# Case Study: A Nanobody against a Helix-Turn-Helix Domain Protein

The target is a helix-turn-helix domain protein from Acidobacteria bacterium ADurb.Bin051; the sequence shown may be one domain of it.

Target sequence: MTAHLEPWIVTLQAFAGMVDLSHRTIANDLTARDRSRRARWPEFRKVGRRWLTTTDAIRAWHDAIDPASLSPAVARAIERAKAS

Starting binder, a nanobody (VHH), numbered sequentially along the chain: EVQLVESGGGLVQAGDSLRLSCTASGRTSSILATAWFRQAPGKEREFVSVIIPDLGIIDYADSVRGRFSISADSAKNTVYLQMNSLKPEDTAVYYCAVAAMVRLSLLRRPGLYSHWGQGTQVTVSS

A model of the two together, with the target as the first chain:
């Protein structure tokens, strides 16, 4: 197996497509005063007008939630992004 | 789905300038990186320039650095390539390409980019 790889940088819009949700729904949760709503999602950083995350953050989030709640498409997309 | 349309190509003389445009439509909010590549007859596709506006990142191939300038107008979903001091060796079909996910070490690689335009011809005569 290969050593640790450089993480991919992913837009909120690309992540929303992976989980088949509106990016606006996720953005509303990310800006919510209620911490439990923000905790639903991977760590995002707002850079200018855009929300960005990384494959490291997405993996940490995936590992912390019930695996049955993620689509196989999200898992495959992350693996493809890691491999060239 | 994202669609890309390049424009602005043409026939010019050495020393002239051209500005290429790459306009995106569809799921444009997912775009992180936009790059220009070019392909001359009988040659492999070659990296020209890339911009990631959200990260403030711009890079150029050595062969065009100082002559070409890449910029973005997010309101118009358009990326421009200003090409100054054109040379006959700049003759190629120019393609724009976009990626929604990036690894910074791969920005010059065509395989990073998921969607491509159909290309615009630039011909520079002496």
């Amino acid at each position: 197996m290969t050593a640790h790889l450089e993480p991919w940088i992913v837009t909120l819009q690309a992540f929303a497509g992976m989980v088949d949700l509106s990016h606006r729904t996720i953005a509303n949760d990310l800006t919510a005063r209620d911490r439990s709503r923000r905790a639903r999602w991977p760590e995002f950083r707002k850079v200018g007008r855009r929300w960005l995350t990384t494959t490291d953050a997405i993996r940490a989030w995936h590992d912390a939630i019930d695996p049955a709640s993620l689509s196989p498409a999200v898992a495959r997309a992350i693996e493809r992004a890691k491999a060239s | 789905e994202v669609q890309l349309v390049e424009s602005g190509g043409g026939l010019v003389q050495a020393g002239d300038s051209l500005r290429l445009s790459c306009t995106a439509s569809g799921r444009t909010s997912s775009i992180l990186a936009t790059a220009w590549f070019r392909q001359a007859p009988g040659k492999e596709r070659e990296f020209v320039s890339v911009i990631i506006p959200d990260l403030g990142i711009i890079d150029y191939a050595d062969s065009v650095r100082g002559r070409f300038s890449i910029s973005a107008d997010s309101a118009k979903n358009t990326v421009y390539l200003q090409m100054n001091s054109l040379k006959p060796e700049d003759t190629a079909v120019y393609y724009c390409a976009v990626a929604a996910m990036v690894r910074l070490s791969l920005l010059r690689r065509p395989g990073l980019y998921s969607h491509w335009g159909q290309g615009t011809q630039v011909t520079v005569s002496s």

Every structure and every binding outcome described here is computed; none has been measured.

## Met101 to Leu

The first round makes a single mutation in CDR3, the binder's longest loop at this interface. Met101 of the binder lies against Trp8, Val10 and Met18 of the target, a greasy patch that suits its long, flexible side chain.

The binding of the Met101 to Leu variant is predicted to be weaker than that of the parent sequence, which stays as it was. The model gives no reliable placement for the variant, so its new contacts cannot be read. Leucine is also hydrophobic, but it is shorter and branched, and may fill the same space less well.

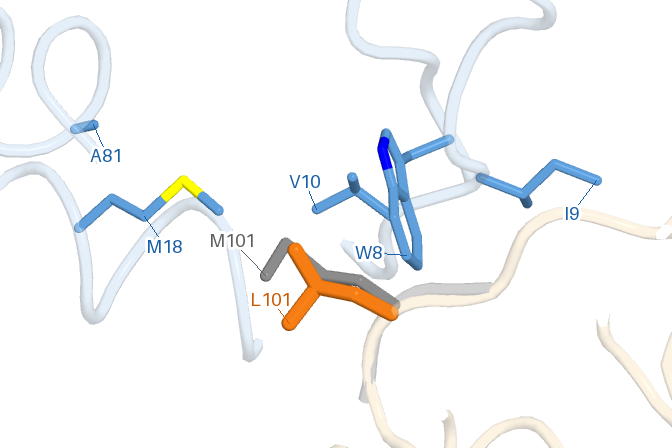
Met101 to Leu, with the old side chain in gray, the new one in orange and the target's Trp8, Ile9, Val10, Met18 and Ala81 in blue. Each close-up shows one of several predicted models, with close polar atoms joined by dashes; the text goes by what most predictions agree on, which may be fewer bonds.

## Leu32 to Phe and Asp54 to Leu

This round pairs a mutation in CDR1 with one in CDR2. The binder's Leu32 rests on the target's Ile9 and Thr11. Its Asp54 lies along the target's Arg50 and forms a salt bridge with it.

Binding with Leu32 to Phe and Asp54 to Leu is predicted to worsen, and neither mutation is kept. The complex is not modelled with enough confidence to list new contacts. A likely contributor is the lost charge, since leucine cannot form a salt bridge with arginine. Because the mutations came together, the effect of Phe32 remains open.

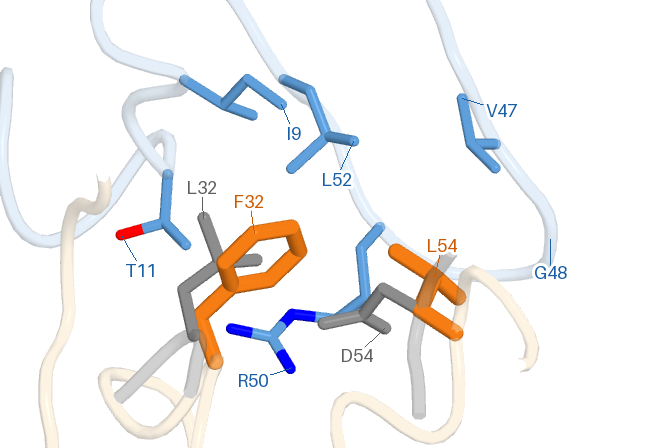
Leu32 to Phe and Asp54 to Leu, shown with the target's Ile9, Thr11, Val47, Gly48, Arg50 and Leu52.

## Leu32 to Gln and Leu55 to Thr

Two hydrophobic residues of the binder become polar here. Leu32 in CDR1 touches the target's Ile9 and Thr11, while Leu55 in CDR2 sits against the target's Leu52.

For the variant with Leu32 to Gln and Leu55 to Thr, the predicted verdict is a severely impaired binder. The parent sequence is unchanged. Where the new side chains settle is uncertain. The probable reason is polarity: glutamine and threonine are poorer partners than leucine for a greasy surface. The pair does not show which replacement costs more.

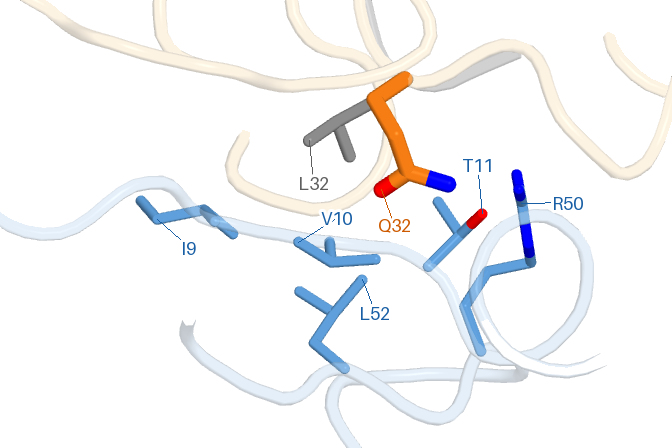
Leu32 to Gln, with the variant laid onto the earlier design's pose near the target's Ile9, Val10, Thr11, Arg50 and Leu52.

## Leu32 to Tyr and Val102 to Ser

Leu32 changes again, this time to an aromatic residue with a hydroxyl group, together with Val102 in CDR3. Val102 of the binder packs against the target's Ile9 and also pairs with it, backbone to backbone, through a hydrogen bond.

Carrying Leu32 to Tyr and Val102 to Ser, the binder is predicted to fall far short of the parent sequence, which is retained. No dependable pose shows what replaces the old contacts. Serine is smaller and more polar than valine, so weaker packing on Ile9 is one plausible cause; the part played by Tyr32 cannot be separated.

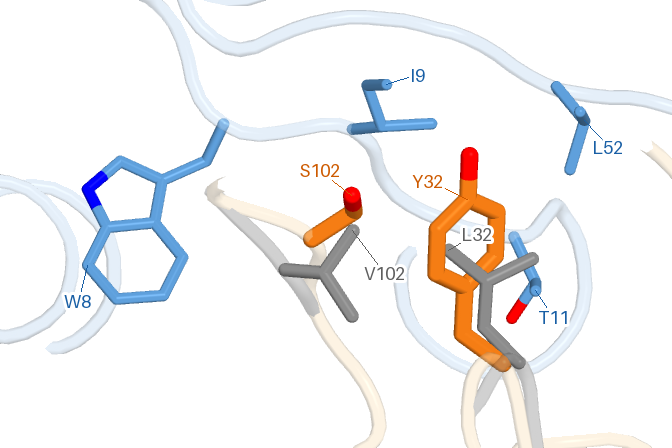
Leu32 to Tyr and Val102 to Ser, with the variant laid onto the earlier design's pose near the target's Trp8, Ile9, Thr11 and Leu52.

## Leu32 to Phe and Ala100 to Asn

Phenylalanine returns at position 32, now beside a CDR3 mutation. Leu32 covers the target's Ile9 and Thr11. Ala100 of the binder only grazes Ile9, Val10, Thr11 and Ala14 of the target.

Under Leu32 to Phe and Ala100 to Asn, the predicted affinity moves upward, and both mutations are carried forward. Phe32 keeps the contacts with Ile9 and Thr11 and adds Leu52. Asn100 packs against Ala14, and its backbone hydrogen-bonds to Thr11. Elsewhere, the binder's Ser29 loses its packing on Gln13, and Leu55 its packing on Leu52. The larger aromatic side chain at 32 probably covers more hydrophobic surface, though the gain belongs to the pair.

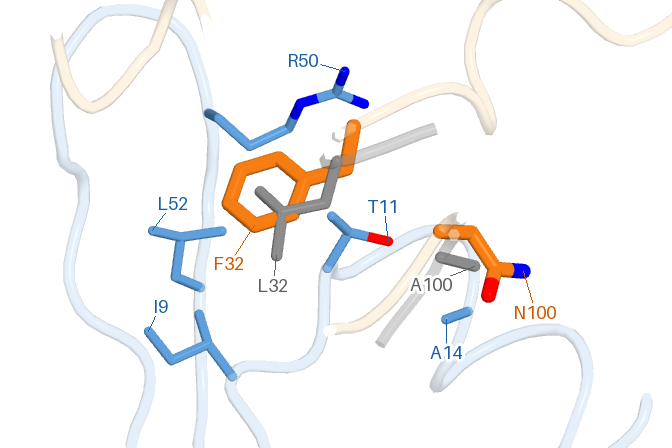
Leu32 to Phe and Ala100 to Asn, shown with the target's Ile9, Thr11, Ala14, Arg50 and Leu52.

## Ser29 to Gly, Ile31 to Val, Gly111 to Ser and Leu112 to Gln

Four mutations arrive together, two in CDR1 and two in CDR3. The backbones of the binder's Ser29 and Ile31 hydrogen-bond to the target's Arg50. Gly111 has no steady target contact, and Leu112 lies against the target's Trp8.

The binding of this four-mutation variant is predicted to be stronger than that of the parent sequence, so all four are kept. Gly29 and Val31 preserve their backbone bonds to Arg50, Ser111 still has no steady partner, and Gln112 still packs on Trp8. Asn100 gains a backbone-to-backbone hydrogen bond with Thr11. The contacts at the mutated positions barely change and do not explain which substitution matters.

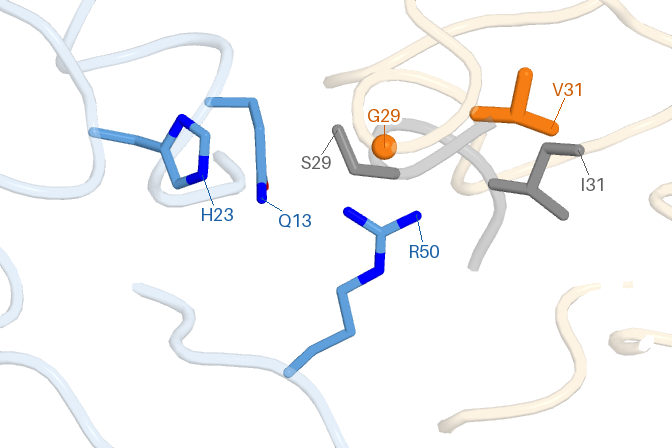
Ser29 to Gly and Ile31 to Val, shown with the target's Gln13, His23 and Arg50.

## Gly29 to Glu

This round tests position 29 alone. The binder's Gly29, in CDR1, has no side chain to offer and meets the target's Arg50 through its backbone.

Binding with Gly29 to Glu is predicted to hold at about the same level, and glycine remains in the parent sequence. The backbone bond to Arg50 persists, while the new side chain packs against the target's Gln13 and His23. The added contacts bring no clear predicted benefit, perhaps because holding a long, flexible side chain in place offsets what it gains.

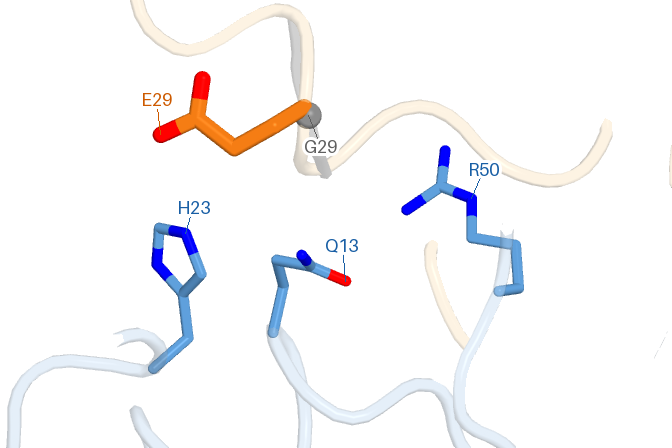
Gly29 to Glu, shown with the target's Gln13, His23 and Arg50.

## Ser30 to His, Val31 to Glu, Leu104 to Asn and Ser105 to Tyr

Both CDR1 and CDR3 change here. The binder's Ser30 lightly touches the target's Gln13 and Arg50, and the backbone of Val31 bonds to Arg50. Leu104 packs on the target's Ile9, with its backbone bonded to Glu6. Ser105 reaches Glu6 through both its backbone and its side chain.

The predicted verdict on this variant is a severely impaired binder, and none of the four mutations is kept. Its pose is too uncertain for new contacts to be assigned. Replacing the hydrophobic Leu104 with polar asparagine probably weakens the contact with Ile9, but the loss cannot be divided among the four.

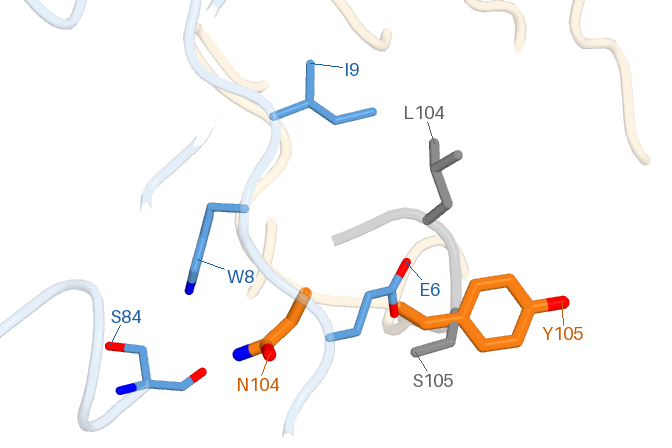
Leu104 to Asn and Ser105 to Tyr, with the variant laid onto the earlier design's pose near the target's Glu6, Trp8, Ile9 and Ser84.

## Ser30 to Asp and Gly56 to Asp

Two acidic residues enter the binder, one in CDR1 and one in CDR2. Ser30 makes only light contact with the target's Gln13 and Arg50, and Gly56 has no steady target contact.

The binder carrying Ser30 to Asp and Gly56 to Asp is predicted to outperform the parent sequence, and both mutations are carried forward. Asp30 still only brushes Gln13, Asp56 remains without a steady partner, and Phe32 now also packs on Arg50. Direct contacts explain little. The added negative charge may suit a surface containing Arg49 and Arg50, although glutamate at position 29 brought no such gain.

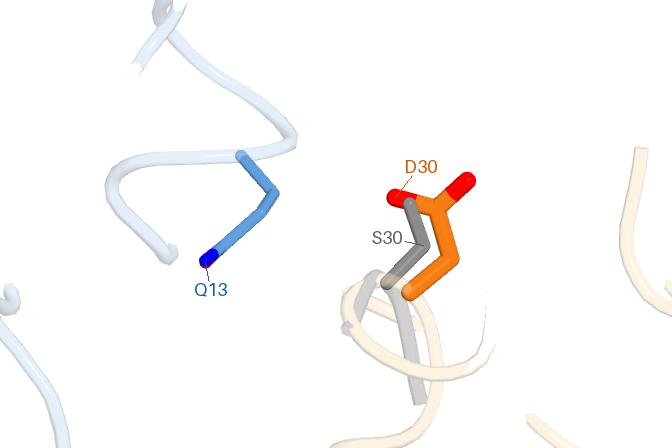
Ser30 to Asp, shown with the target's Gln13.

## Phe32 to Ile and Asp54 to Gln

This round alters two well-connected positions. The binder's Phe32 packs on Ile9, Thr11, Arg50 and Leu52 of the target. Asp54 forms salt bridges with the target's Arg49 and Arg50, packs on Arg50, and hydrogen-bonds through its side chain to the backbone of Arg49.

Under Phe32 to Ile and Asp54 to Gln, the predicted affinity moves sharply downward, and the parent sequence stands. The new contacts are not resolved. Glutamine is polar but uncharged, so the salt bridges cannot survive; the smaller Ile32 may add to the loss.

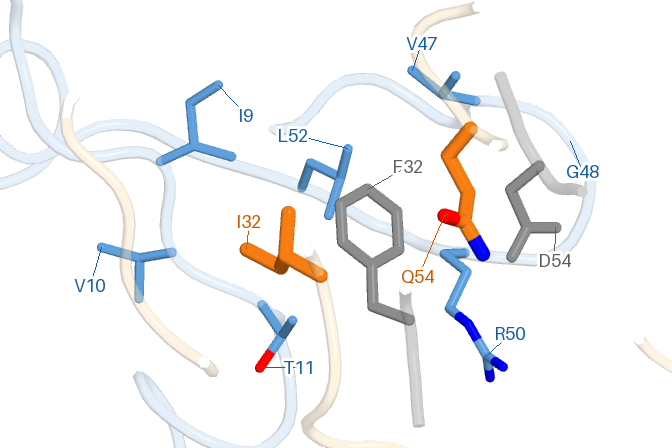
Phe32 to Ile and Asp54 to Gln, shown with the target's Ile9, Val10, Thr11, Val47, Gly48, Arg50 and Leu52.

## Gly29 to Ala, Asp30 to Tyr, Phe32 to Thr and Ser105 to Arg

Three CDR1 mutations join one in CDR3. Gly29 bonds to the target's Arg50 through its backbone, Asp30 brushes Gln13, and Phe32 covers Ile9, Thr11, Arg50 and Leu52. Ser105 hydrogen-bonds to the target's Glu6 through its backbone and side chain.

The binding of this variant is predicted to be far weaker than that of the parent sequence, which does not change. No trustworthy set of new contacts emerges. Threonine is much smaller than phenylalanine and lacks its ring, so lost packing at position 32 is a reasonable suspect, but not an isolated one.

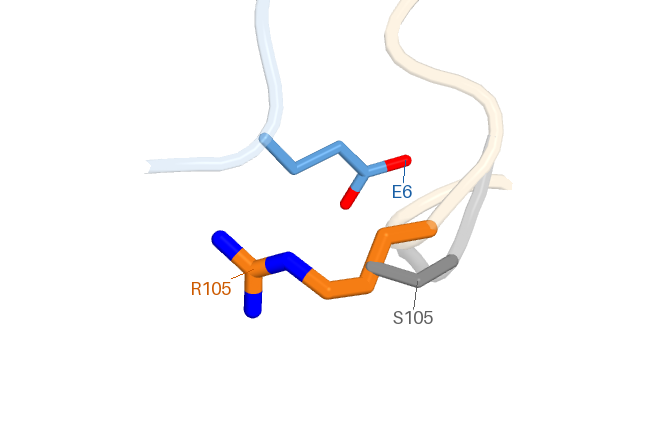
Ser105 to Arg, with the variant laid onto the earlier design's pose near the target's Glu6.

## Asp30 to Tyr and Asp54 to Leu

Both mutations remove a negative charge from the binder. Asp30 scarcely meets the target's Gln13, whereas Asp54 engages Arg49 and Arg50 through salt bridges and bonds to the backbone of Arg49.

Binding with Asp30 to Tyr and Asp54 to Leu is predicted to worsen greatly, and neither is kept. The model leaves the replacement contacts undefined. Leucine's inability to pair with the arginines is the likeliest contributor, though Tyr30 may also play a part.

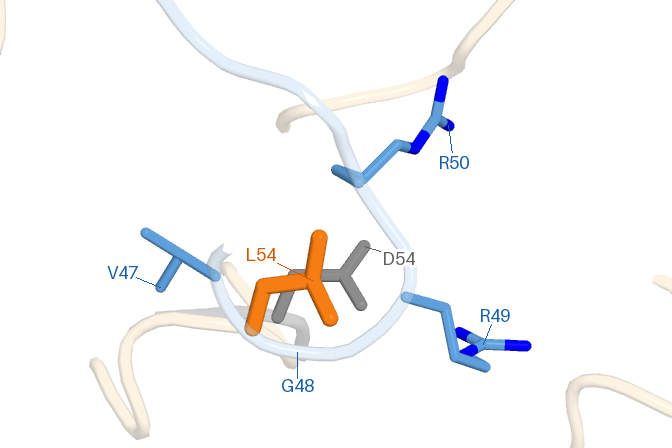
Asp54 to Leu, with the variant laid onto the earlier design's pose near the target's Val47, Gly48, Arg49 and Arg50.

## Val31 to Ile and Asn100 to Ala

These two mutations restore residues from the starting binder. The backbone of Val31 bonds to the target's Arg50. Asn100 packs on the target's Ala14 and makes backbone hydrogen bonds to Thr11, one of them backbone to backbone.

For the variant with Val31 to Ile and Asn100 to Ala, the predicted verdict is a severely impaired binder, and the parent sequence is retained. Ile31 keeps its bond to Arg50, and Ala100 keeps its bonds to Thr11. What disappears is the packing on Ala14 and, nearby, that of Phe32 on Arg50. Alanine's smaller side chain fits the first loss, but these changes only partly account for so large a drop.

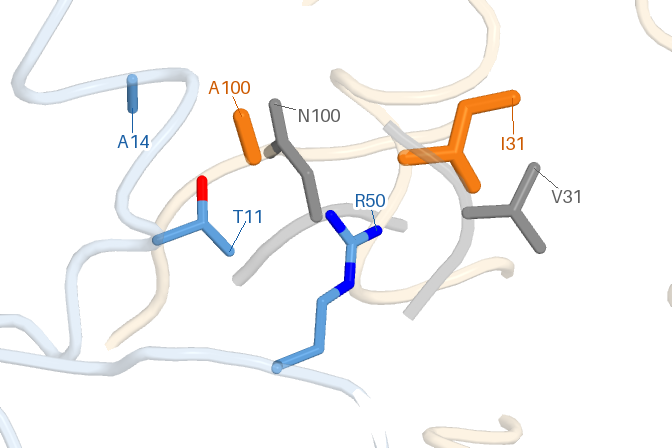
Val31 to Ile and Asn100 to Ala, shown with the target's Thr11, Ala14 and Arg50.

## Gly29 to Tyr and Asp54 to Met

A bulky aromatic residue enters CDR1 while Asp54 changes once more. Gly29 bonds to the target's Arg50 by its backbone; Asp54 holds Arg49 and Arg50 by charge and by hydrogen bonding.

Carrying Gly29 to Tyr and Asp54 to Met, the binder is predicted to fall far behind the parent sequence, which is kept. Its new contacts cannot be placed with confidence. Methionine can offer packing but no negative charge, which probably accounts for part of the loss. The contribution of Tyr29 is unknown.

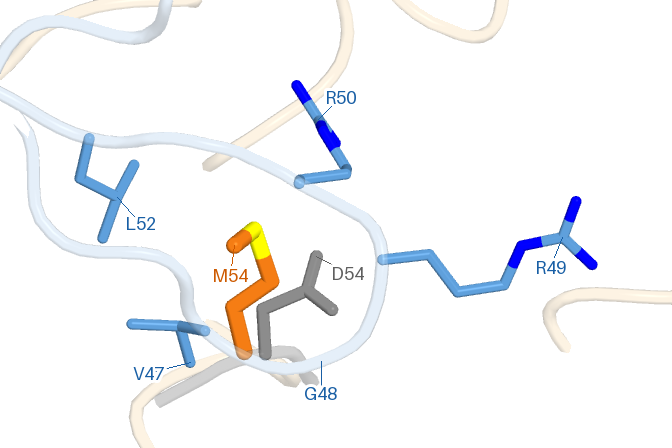
Asp54 to Met, shown with the target's Val47, Gly48, Arg49, Arg50 and Leu52.

## Gly29 to Ser, Val31 to Ile, Phe32 to Leu and Asn100 to Ala

All four mutations return the binder to starting residues. Gly29 and Val31 bond to the target's Arg50 through their backbones, Phe32 packs on Ile9, Thr11, Arg50 and Leu52, and Asn100 joins Thr11 and Ala14.

Under this set, the predicted affinity moves sharply downward, and nothing is carried forward. Ser29 gains packing on Gln13 and, like Ile31, keeps its bond to Arg50. Leu32 retains only Ile9 and Thr11, Ala100 retains only the backbone-to-backbone bond with Thr11, and Asp54 loses its bond to the backbone of Arg49. The smaller side chains at 32 and 100 plausibly explain the reduced packing.

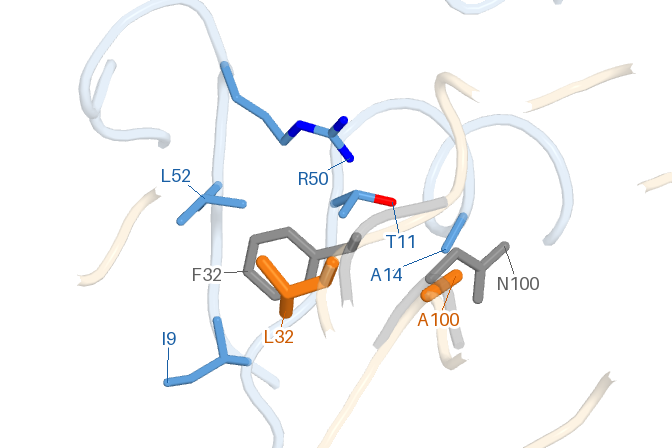
Phe32 to Leu and Asn100 to Ala, shown with the target's Ile9, Thr11, Ala14, Arg50 and Leu52.

## Leu106 to Gly

A single CDR3 mutation removes a large side chain. Leu106 packed on the target's Trp8 in the starting binder, but in the parent sequence it has no steady target contact.

The binding of the Leu106 to Gly variant is predicted to be stronger than that of the parent sequence, and glycine is carried forward. Gly106 makes no steady contact either, so the interface does not explain the gain. At most, a hydrophobic side chain without a partner has little to lose by removal.

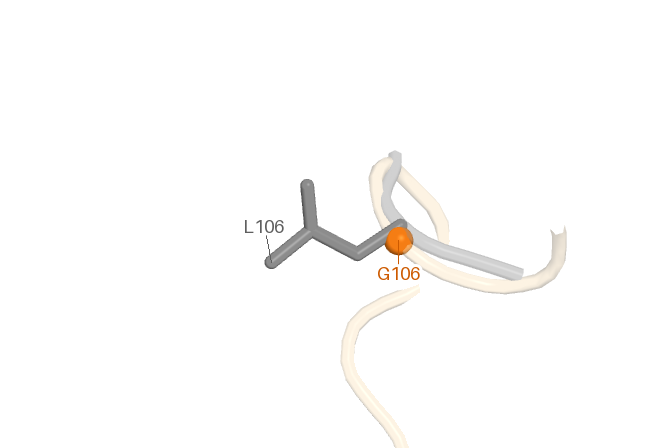
Leu106 to Gly, with no target residue close enough to be drawn.

## Gly29 to Tyr, Asp30 to Gln, Val102 to Trp and Arg103 to Leu

This round enlarges two side chains and removes two charges. Gly29 bonds to the target's Arg50 by its backbone, and Asp30 brushes Gln13. Val102 pairs with Ile9 backbone to backbone. Arg103 packs on the target's Glu6 and Trp8, and its side chain hydrogen-bonds to the backbone of Glu6.

Binding with these four mutations is predicted to worsen greatly, and the parent sequence stands. Tyr29 packs on His23, Gln30 on Gln13, and Trp102 on Ile9 and Thr11 while keeping its backbone bond. Leu103 still packs on Glu6 and Trp8 but, lacking a polar group, loses the hydrogen bond. Val31 also loses its bond to Arg50, and Phe32 trades Ile9 and Leu52 for Gln13. New contacts evidently do not guarantee a better prediction.

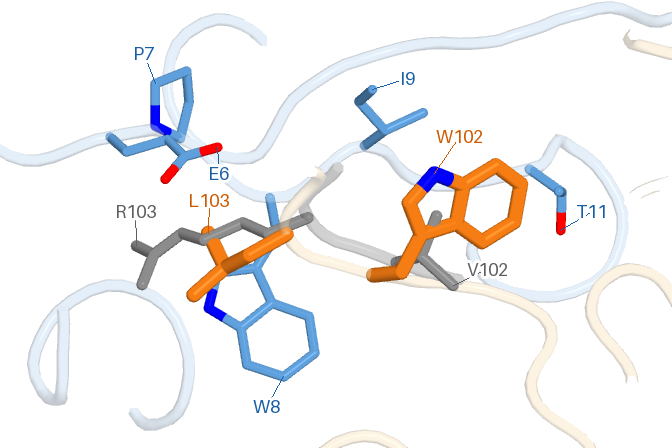
Val102 to Trp and Arg103 to Leu, with the old binder laid onto the new pose near the target's Glu6, Pro7, Trp8, Ile9 and Thr11.

## The Final Binder

The overall best is the parent sequence from the Leu106 to Gly round. It is predicted to bind far better than the starting binder, and differs from it by Gly29, Asp30, Val31, Phe32, Asn100, Gly106, Ser111, Gln112 and Asp56.

Final binder sequence: EVQLVESGGGLVQAGDSLRLSCTASGRTGDVFATAWFRQAPGKEREFVSVIIPDLDIIDYADSVRGRFSISADSAKNTVYLQMNSLKPEDTAVYYCAVANMVRLSGLRRPSQYSHWGQGTQVTVSS

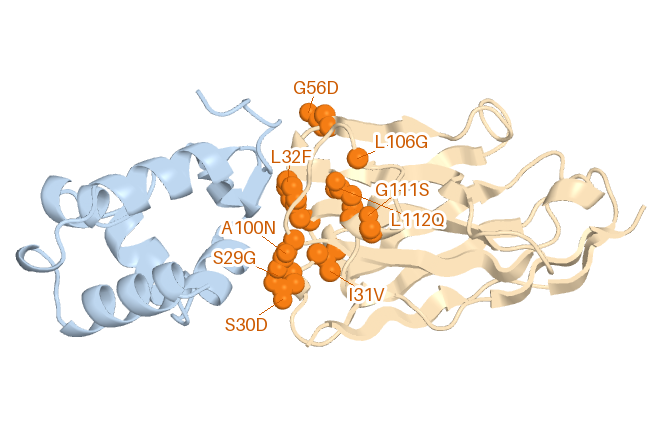
The whole final complex, with the target in pale blue, the binder in pale orange and the side chains that differ from the start as orange spheres.

## What This Target Wants from a Binder

The predictions favor a binder that joins hydrophobic packing to well-placed charge. At position 32, they favor phenylalanine, which spreads over the target's Ile9, Thr11, Arg50 and Leu52. Smaller or more polar replacements appear only in losing combinations, and phenylalanine itself loses once, beside the removal of Asp54. At position 54, an acidic side chain suits the target's Arg49 and Arg50; leucine, glutamine and methionine all accompany losses, though never alone.

In CDR3, Met101 has the clearest support, because its change to leucine was tested by itself. Asn100 is favored over alanine, Val102 over serine or tryptophan, and Arg103 over leucine, but each of these comparisons includes other mutations. Leu104 and Ser105 supply packing and hydrogen bonds that are best left alone, with the same caution.

Position 29 needs little from its side chain: glutamate is predicted to be equivalent to glycine, while tyrosine appears only in losing sets. Aspartate at 30 and 56 is favored as a pair. Position 106 does well with glycine, and position 112 tolerates glutamine against Trp8. The predictions advise against giving up the charge at 54, shrinking the aromatic at 32, or adding bulk merely to gain contacts.